The target is a signal transduction histidine kinase from Ignavibacteria.

Target sequence (possibly a single domain): MQSQNIQDVGVKEMFRESINRIRSMAIIHEYLYRSDNQSEIDLSLYIESLADNLLSVYADTKKELIINYSMDNVFTDFDIAIPVGLIVNEIVTNSIKHGFLERPKGKIDIFLEKNKSKIKLTIRDNGVGIPVNLDVDYSKTLGLQLIKLLVTQLNGEYKIYREDGTTVQIEIPFKELKPD

Starting minibinder: SRREKLRESFIKNFELVLSKDQKELKKKVEELKKKGLGPEEVEKKMDEFEEAAKSKLEKFLAQ

A model of the two together, with the target as the first chain:
């Protein structure tokens, strides 16, 4: 009988994460492709659709997980929407897969706020939180490295808090173009 | 056009994301090879990843 060691399991998970990411990108593309003939994307509707889909795909039938939304309507182009969708995918998937281990119930809150110069996206779970011995800034997980990469591409900033679960805050520069 | 803008932005992000994953996965494969661990299953998984990425990219370019 063959047993897996810890390193072998970790490598297999890295590949699984990468394959699932390809599938997530295809879902994001199909959503944006099927959008009506709108020239701009409503981020709030887009984020809600992505997060609800992730919950449906990853929901453990033994757990009661809900997502609450409190979002401004923010209209952007594809150069913002696609990276934001990938960031949402990684954060929400991490919360579903890792945030509620050994817990029967859980909640994810998603906040989207705008002003004239910035978009602020906050994703908070009330789960177990990120392990203390993990340096989030130097994390080697593919998902956290991806979040750093995409936030940098957006010329943004991110913060991660370990309070009664995990909170990820992302700020992206945004200039709302006033119609003439 | 809208389809062209979507395609351009999507390809840029697709390549950015997957090249990062590919680089990290290759680094891990080399790590295992240096330790003398049998990496054949890992190499097969790397091939599967690269083929899946190529297949999806070709579909996006065809749209």
């Amino acid at each position: 009988m063959q047993s897996q060691n810890i390193q072998d399991v970790g490598v297999k998970e890295m590949f699984r994460e990468s394959i699932n990411r390809i599938r997530s990108m295809a879902i994001i593309h199909e959503y944006l492709y099927r959008s009506d003939n709108q020239s701009e994307i409503d981020l709030s509707l887009y984020i809600e659709s992505l997060a609800d889909n992730l919950l449906s795909v990853y929901a453990d039938t033994k757990k009661e997980l809900i997502i609450n939304y409190s979002m401004d309507n923010v209209f952007t182009d594809f150069d913002i929407a696609i990276p934001v969708g990938l960031i949402v995918n990684e954060i929400v998937t991490n919360s579903i897969k890792h945030g509620f281990l050994e817990r029967p119930k859980g909640k994810i809150d998603i906040f989207l706020e705008k002003n004239k110069s910035k978009i602020k996206l906050t994703i908070r779970d009330n789960g177990v939180g990120i392990p203390v011995n993990l340096d989030v800034d130097y994390s080697k997980t593919l998902g956290l490295q991806l979040i750093k990469l995409l936030v940098t591409q957006l010329n943004g900033e991110y913060k991660i808090y370990r309070e009664d679960g995990t909170t990820v805050q992302i700020e992206i520069p945004f200039k709302e173009l006033k119609p003439d | 056009s809208r389809r062209e803008k979507l395609r351009e932005s999507f390809i840029k992000n697709f390549e950015l994301v997957l090249s990062k994953d590919q680089k990290e996965l290759k680094k891990k494969v080399e790590e295992l090879k240096k330790k003398g661990l049998g990496p054949e299953e890992v190499e097969k998984k790397m091939d599967e990843f690269e083929e899946a990425a190529k297949s999806k990219l070709e579909k996006f370019l065809a749209q």

Nothing here is measured: both the structures and the effects on binding are computed predictions.

## Trial 1: Ser9Asn and Glu24Met

Both positions lie in the binder's first helix. Ser9 hydrogen-bonds to target Asp79 and the backbone of Phe78, while Glu24 rests against target Leu142. With Ser9Asn and Glu24Met, the binder is predicted to bind less tightly, so the starting design remains the parent sequence.

Asn9 still bonds to Asp79 but loses the backbone hydrogen bond, and Met24 adds contacts with target Thr141 and Gln145. Serine's shorter reach may suit that backbone better, though either substitution could be responsible.

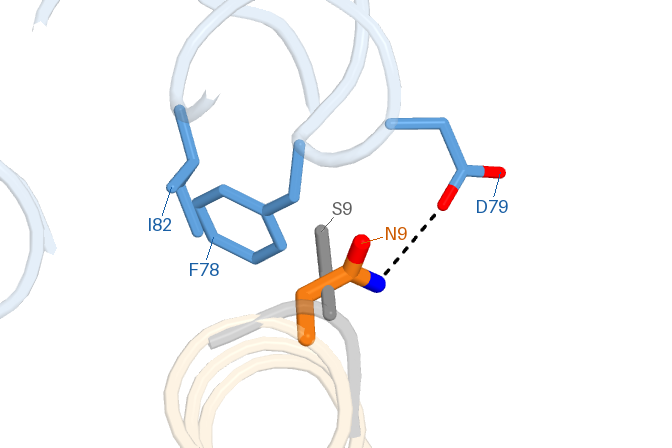
Ser9Asn beside target Phe78, Asp79 and Ile82, with the old side chain gray, the new one orange and target residues blue. In every panel, a dashed line is a polar contact in that particular model; some don't hold up in repeat predictions, and the text doesn't count them.

## Trial 2: Leu16Arg and Phe49Tyr

Binder Leu16, in helix 1, touches target Leu149 and Gln153. Phe49, in helix 2, covers target Phe15, Ser18, Ile19 and Ile22. The Leu16Arg/Phe49Tyr variant loses a great deal of predicted affinity and is dropped.

The binder can no longer be placed reliably, so there are no new contacts to read. Both substitutions bring polar groups onto largely hydrophobic surfaces, where shedding water is plausibly costly.

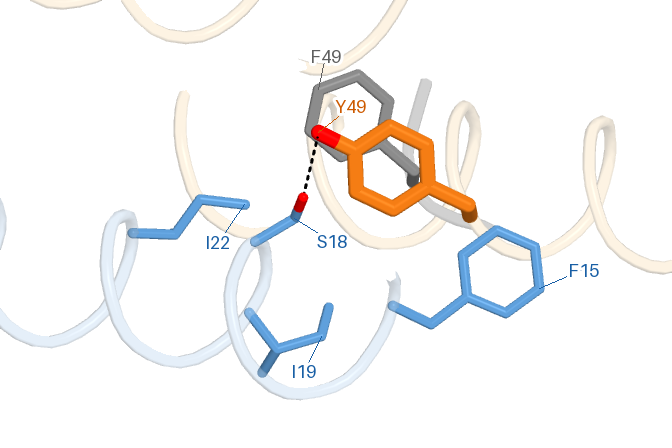
Phe49Tyr with target Phe15, Ser18, Ile19 and Ile22.

## Trial 3: Pro39Asp

Pro39 sits in the loop between the binder's helices and makes no lasting contact with the target. For Pro39Asp, the prediction is improved binding, and the variant becomes the parent sequence.

Asp39 ends up near target Asp8, a like charge that should repel it, so the contacts do not explain the gain. Removing proline may let the loop or the start of helix 2 settle differently.

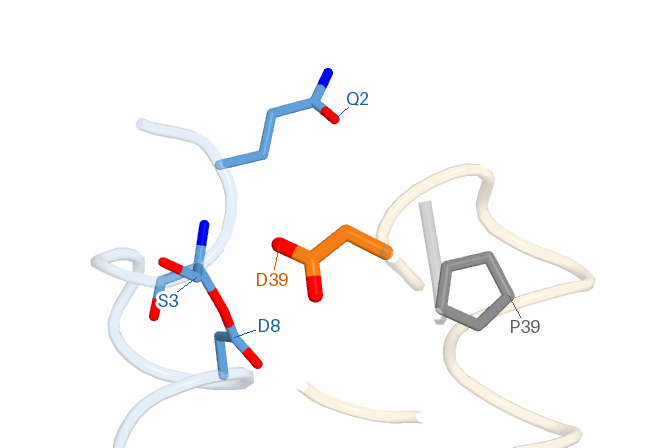
Pro39Asp with target Gln2, Ser3 and Asp8.

## Trial 4: Asp39Ser and Lys56Gln

Binder Asp39 lies near target Asp8, and Lys56, in helix 2, leans on target Ile22. Asp39Ser and Lys56Gln together yield a tighter binder in the prediction, and both are carried forward.

Ser39 has no persistent partner, and Gln56 keeps the Ile22 contact. Binder Val17 and Lys20 now reach target Leu150 and Leu146 respectively, while binder Lys12 loses its salt bridge to target Asp79. Relief of charge repulsion in the loop is a reasonable explanation, but Gln56 may also contribute.

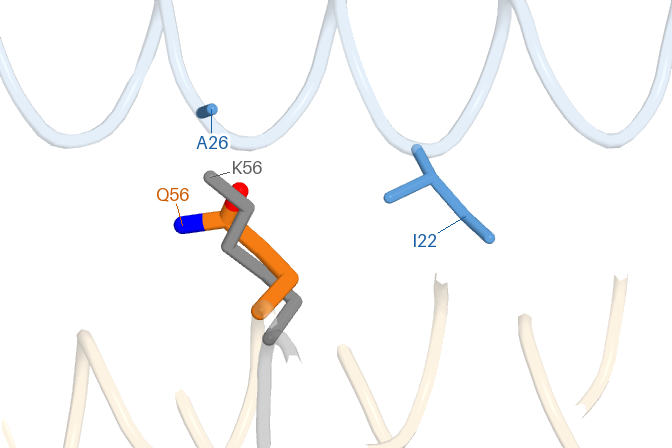
Lys56Gln with target Ile22 and Ala26.

## Trial 5: Gln63Ser

Gln63, the binder's C-terminal residue, lies against target His29. With Gln63Ser, the binder is expected to bind about as tightly, and the parent sequence stays.

Ser63 hydrogen-bonds to His29, while binder Leu16 and Lys20 lose touch with target Gln153 and Leu149 respectively. An exposed bond at a chain end probably adds little, since water competes for it.

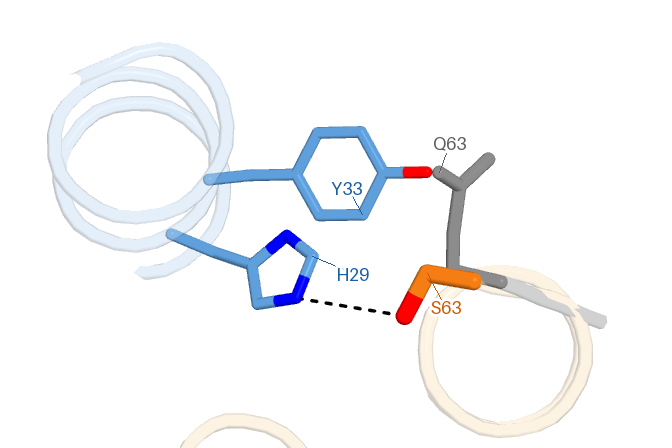
Gln63Ser with target His29 and Tyr33.

## Trial 6: Leu6Val and Met46Tyr

Binder Leu6, in helix 1, nestles among target His29, Leu32, Tyr33 and Phe78. Met46, in helix 2, touches target Phe15. The Leu6Val/Met46Tyr variant loses predicted affinity and is set aside.

Tyr46 still meets Phe15, but Val6 reaches only Phe78, and binder Lys5, Leu16 and Val17 also shed contacts. Valine, shorter and less comfortable in a helix, probably underfills the pocket, although a cost from the tyrosine cannot be excluded.

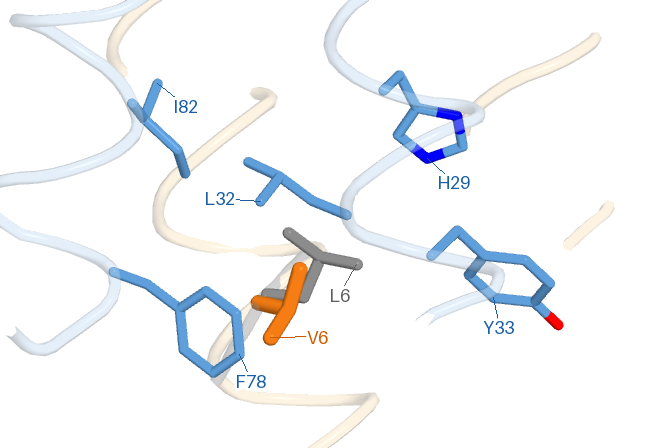
Leu6Val with target His29, Leu32, Tyr33, Phe78 and Ile82.

## Trial 7: Lys12Asn

Binder Lys12, in helix 1, only grazes target Asp79 and Gln153. Lys12Asn leaves computed binding essentially unchanged and is not kept.

Asn12 has no stable contact, and binder Ser9 and Leu16 ease away from target Phe78 and Gln153 respectively. With the salt bridge already absent from the parent sequence, there is probably little to lose here.

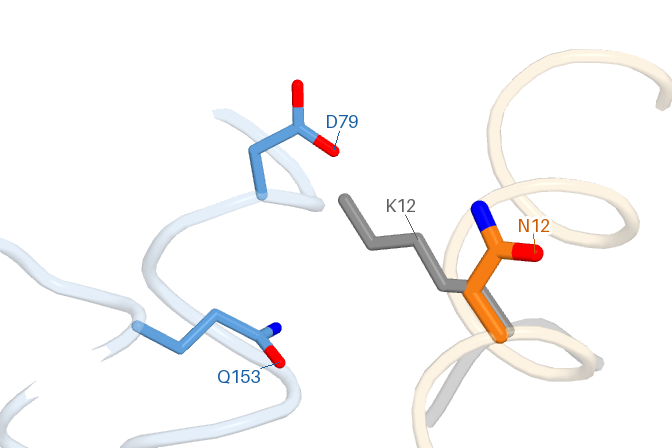
Lys12Asn with target Asp79 and Gln153.

## Trial 8: Phe10Asp and Lys12Arg

Binder Phe10, in helix 1, sits among target Met25, Ile28, His29 and Ile82, while Lys12 skims target Asp79 and Gln153. Phe10Asp with Lys12Arg yields a looser binder in the prediction, so neither is retained.

Asp10 hydrogen-bonds to His29 but abandons the hydrophobic residues, and Arg12 forms a salt bridge with Asp79. The likeliest reading is that these polar interactions cannot repay the cost of replacing a ring with a charge in a greasy site.

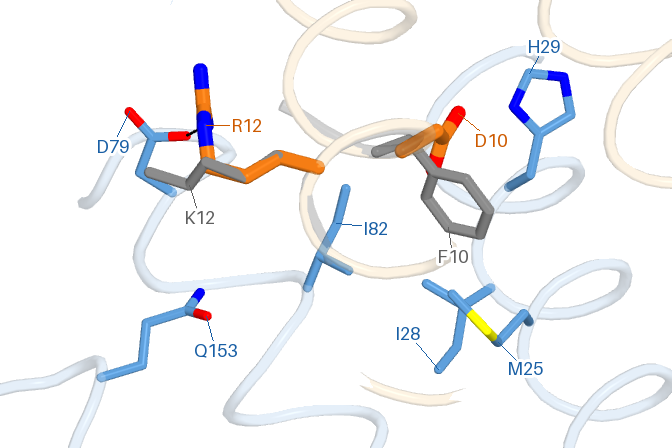
Phe10Asp and Lys12Arg with target Met25, Ile28, His29, Asp79, Ile82 and Gln153.

## Trial 9: Val17Arg and Phe49Asp

Binder Val17, midway along helix 1, contacts target Arg21, Met25, Leu146 and Leu150. Binder Phe49 lies over target Ser18, Ile19 and Ile22. The Val17Arg/Phe49Asp variant suffers a large loss of predicted affinity and is discarded.

No dependable bound arrangement emerges. Burying a charge at either site could account for that. This variant and the one in trial 2 both replace Phe49, which suggests that it matters, but neither isolates it.

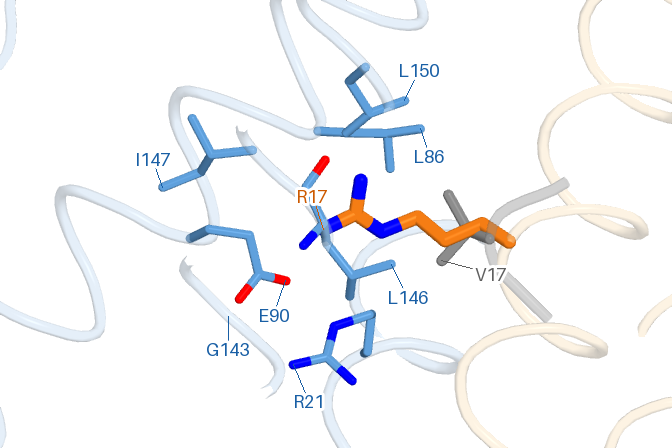
Val17Arg, with the variant laid onto the earlier design's pose, among target Arg21, Leu86, Glu90, Leu146, Ile147 and Leu150.

## Trial 10: Lys28Arg and Ala52Gly

Binder Lys28, in helix 1, runs along target Val11 and Met14. Ala52, in helix 2, just brushes target Ile19 and Ile22. With Lys28Arg and Ala52Gly, the binder is predicted to hold the target less tightly, and the parent sequence stands.

Arg28 keeps the lysine's partners and adds target Tyr138. Gly52 retains only a faint touch on Ile22, and binder Phe60 loses target Ala26. Glycine may destabilize helix 2, though its effect cannot be separated from the arginine's.

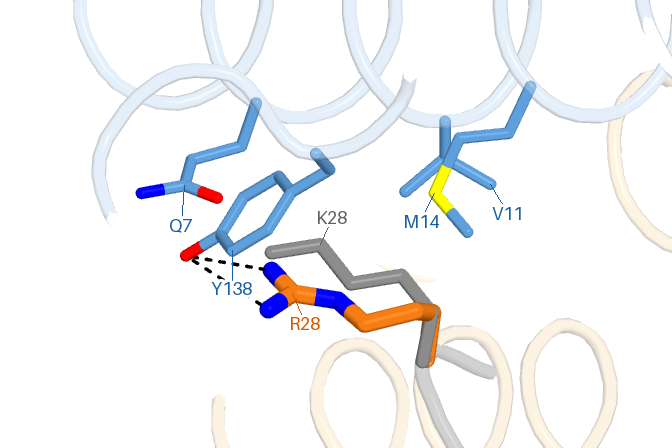
Lys28Arg with target Gln7, Val11, Met14 and Tyr138.

## Trial 11: Asp21Glu

Binder Asp21, in helix 1, hydrogen-bonds to target Ser18, forms a salt bridge with Arg21 and touches Leu142. For Asp21Glu, predicted binding is about level with the parent sequence, which keeps its aspartate.

Glu21 preserves the polar interactions, which probably explains the tolerance. It gives up Leu142, and binder Val17 and Leu18 lose some packing, with no evident net cost.

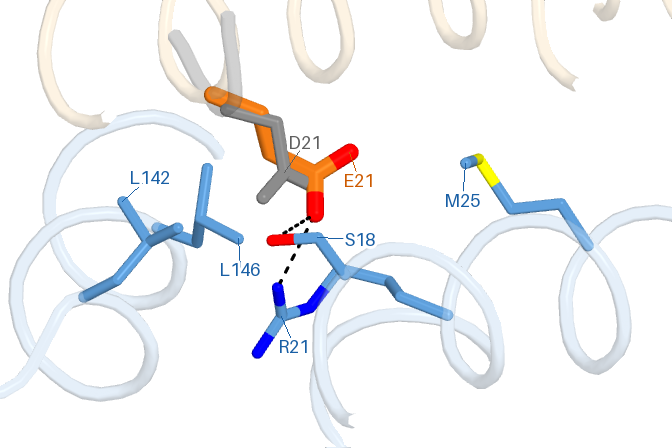
Asp21Glu with target Ser18, Arg21, Met25, Leu142 and Leu146.

## Trial 12: Lys20Leu

Binder Lys20, in helix 1, hydrogen-bonds to target Gln145 and stretches across Leu146 and Leu149. Lys20Leu yields a binder modelled as roughly equivalent and is not adopted.

Leu20 keeps those neighbors and adds target Leu142, but cannot make the hydrogen bond. Binder Leu16 and Val17 also lose contacts. The added hydrophobic packing may simply balance these losses.

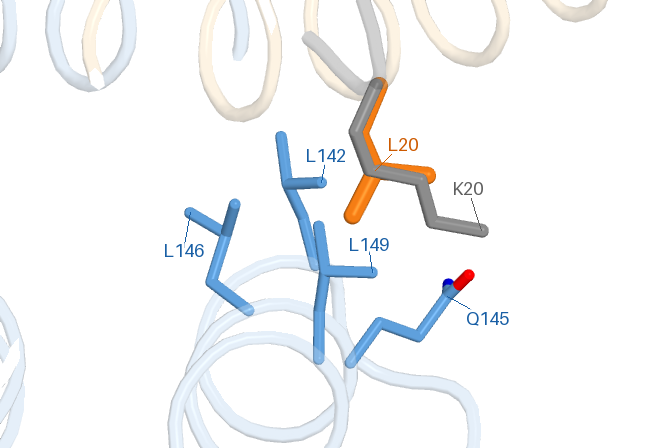
Lys20Leu with target Leu142, Gln145, Leu146 and Leu149.

## Trial 13: Phe60Ser

Binder Phe60, late in helix 2, rests on target Ala26 and His29. With Phe60Ser, the binder is predicted to bind about as tightly, and the parent sequence is unchanged.

Ser60 hardly reaches His29. Binder Arg2 picks up target Asp36, while binder Phe10, Leu16 and Lys20 give up some packing. Tolerating the loss of a whole ring suggests that this end of helix 2 contributes little.

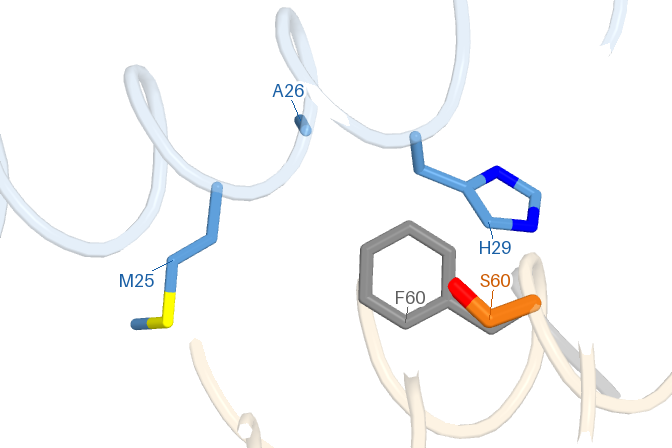
Phe60Ser with target Met25, Ala26 and His29.

## Trial 14: Asn13Trp

Binder Asn13, in helix 1, touches target Ile82 and Pro83 and hydrogen-bonds to Gln153. The Asn13Trp variant roughly keeps its predicted affinity and is not carried forward.

Trp13 trades the hydrogen bond for wider coverage that includes target Leu150 and Leu154. Binder Lys12 regains its salt bridge, but binder Val17 and Lys20 lose target Leu150 and Leu146 respectively. The large ring seems to gain contact at its neighbors' expense.

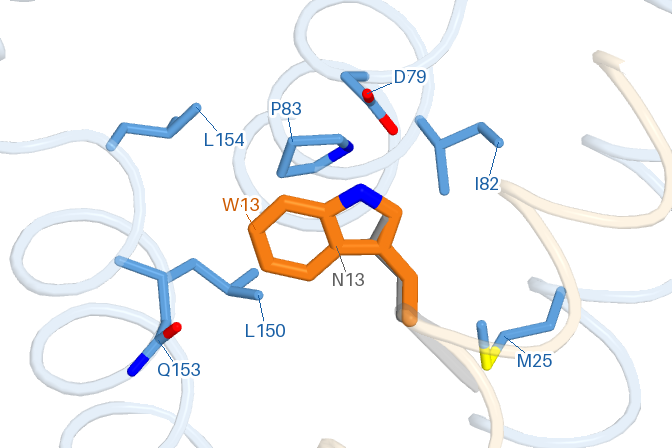
Asn13Trp with target Ile82, Pro83, Leu150, Gln153 and Leu154.

## Trial 15: Arg2Pro and Asn13Phe

Binder Arg2, at the start of helix 1, hydrogen-bonds to the backbone of target Leu32 and touches Phe78. Binder Asn13 meets target Ile82, Pro83 and Gln153. Computed binding with Arg2Pro and Asn13Phe is about unchanged, so neither is kept.

Pro2 touches only target Ser39. Phe13 loses the hydrogen bond, adds target Asp79 and Leu150, and shifts neighboring contacts as tryptophan does. The substitutions may each be neutral, or they may cancel.

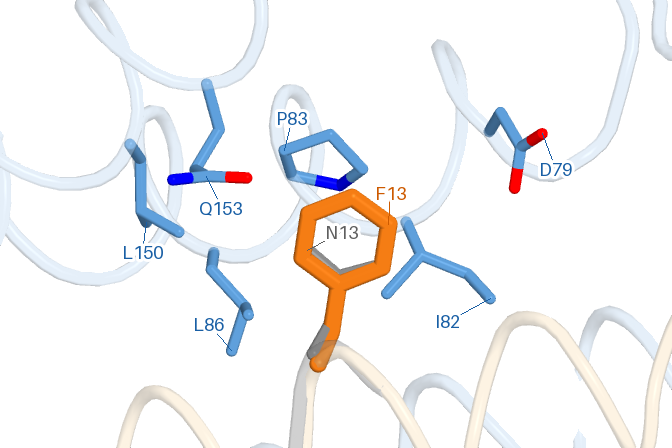
Asn13Phe with target Asp79, Ile82, Pro83, Leu86, Leu150 and Gln153.

## Trial 16: Arg2Trp and Asn13Ile

Binder Arg2 again starts against target Leu32 and Phe78, and Asn13 against target Ile82, Pro83 and Gln153. Arg2Trp and Asn13Ile yield a binder predicted to be comparable to the parent sequence, which stays.

Trp2 spreads over target Tyr33, Gln38, Ser39 and Phe78, and Ile13 keeps the asparagine's neighbors. Hydrogen bonds disappear at both positions, and also from binder Arg3 and Lys20. Extra nonpolar contact plausibly makes up for them without adding more.

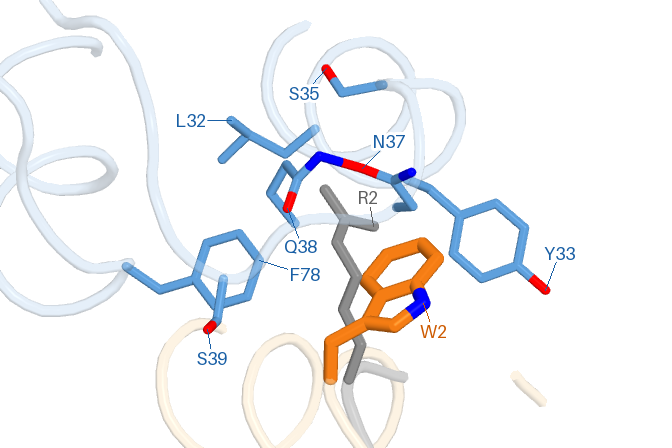
Arg2Trp with target Leu32, Tyr33, Gln38, Ser39 and Phe78.

## Trial 17: Phe10Met and Asp21Met

Binder Phe10 contacts target Met25, Ile28, His29 and Ile82. Binder Asp21 makes polar interactions with target Ser18 and Arg21 and touches Leu142. With Phe10Met and Asp21Met, the binder is predicted to bind more tightly, and both enter the parent sequence.

Met10 keeps all of the ring's partners except Ile28. Met21 lies against Ser18 and Arg21 without the hydrogen bond or salt bridge. Binder Phe14 and Phe60 gain target Ile22 and Met25 respectively, while binder Val17 and Leu18 lose contacts. Flexible methionines may let the helices settle better, and methionine is cheaper to bury than aspartate, but neither substitution can be credited alone.

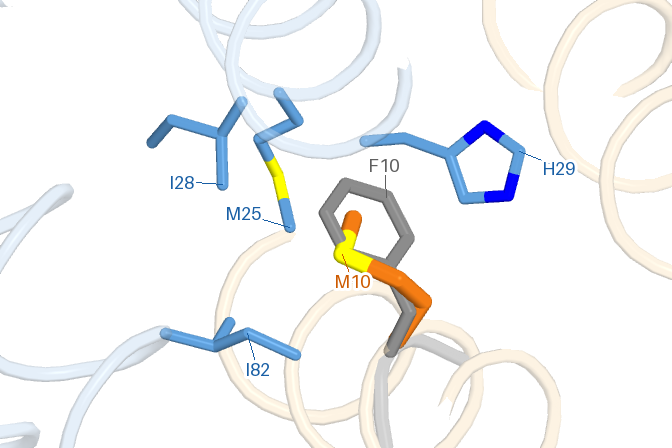
Phe10Met with target Met25, Ile28, His29 and Ile82.

## The resulting design

The best design comes from trial 17. It carries Phe10Met, Asp21Met, Pro39Ser and Lys56Gln relative to the start and is predicted to bind far better, with a confidently modelled interface.

Final sequence: SRREKLRESMIKNFELVLSKMQKELKKKVEELKKKGLGSEEVEKKMDEFEEAAKSQLEKFLAQ

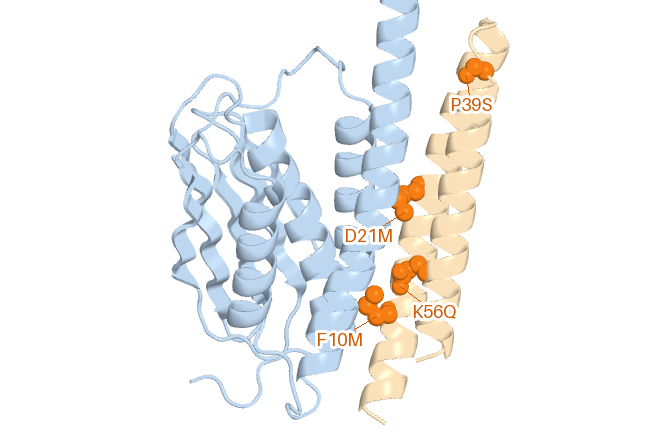
The whole final complex, with the target pale blue, the binder pale orange and side chains that differ from the start as orange spheres.

Against this target, the predictions favor a hydrophobic face spread over both binder helices. In helix 1, that means leucine at position 6 for the pocket around target Leu32 and Phe78, methionine or phenylalanine at 10 for target Met25 and Ile82, and nonpolar residues at 16 and 17 for target Leu149 and Leu146. In helix 2, it means phenylalanine at 49 over target Phe15, Ile19 and Ile22. Position 21 accepts either acid, yet the best design has methionine there, so its salt bridge looks dispensable. Most of these preferences are inferred from paired substitutions.

Around that face, the predictions favor keeping a small hydrogen-bonding serine at binder position 9 and replacing the loop proline at 39 with a small polar residue. Binder positions 2, 12, 13, 20, 60 and 63 tolerate change, and extra bulk at 2 or 13 brings no predicted gain. The changes to avoid, on this evidence, are charged or more polar groups at 10, 16, 17 and 49, a shorter side chain at 6, and glycine within helix 2.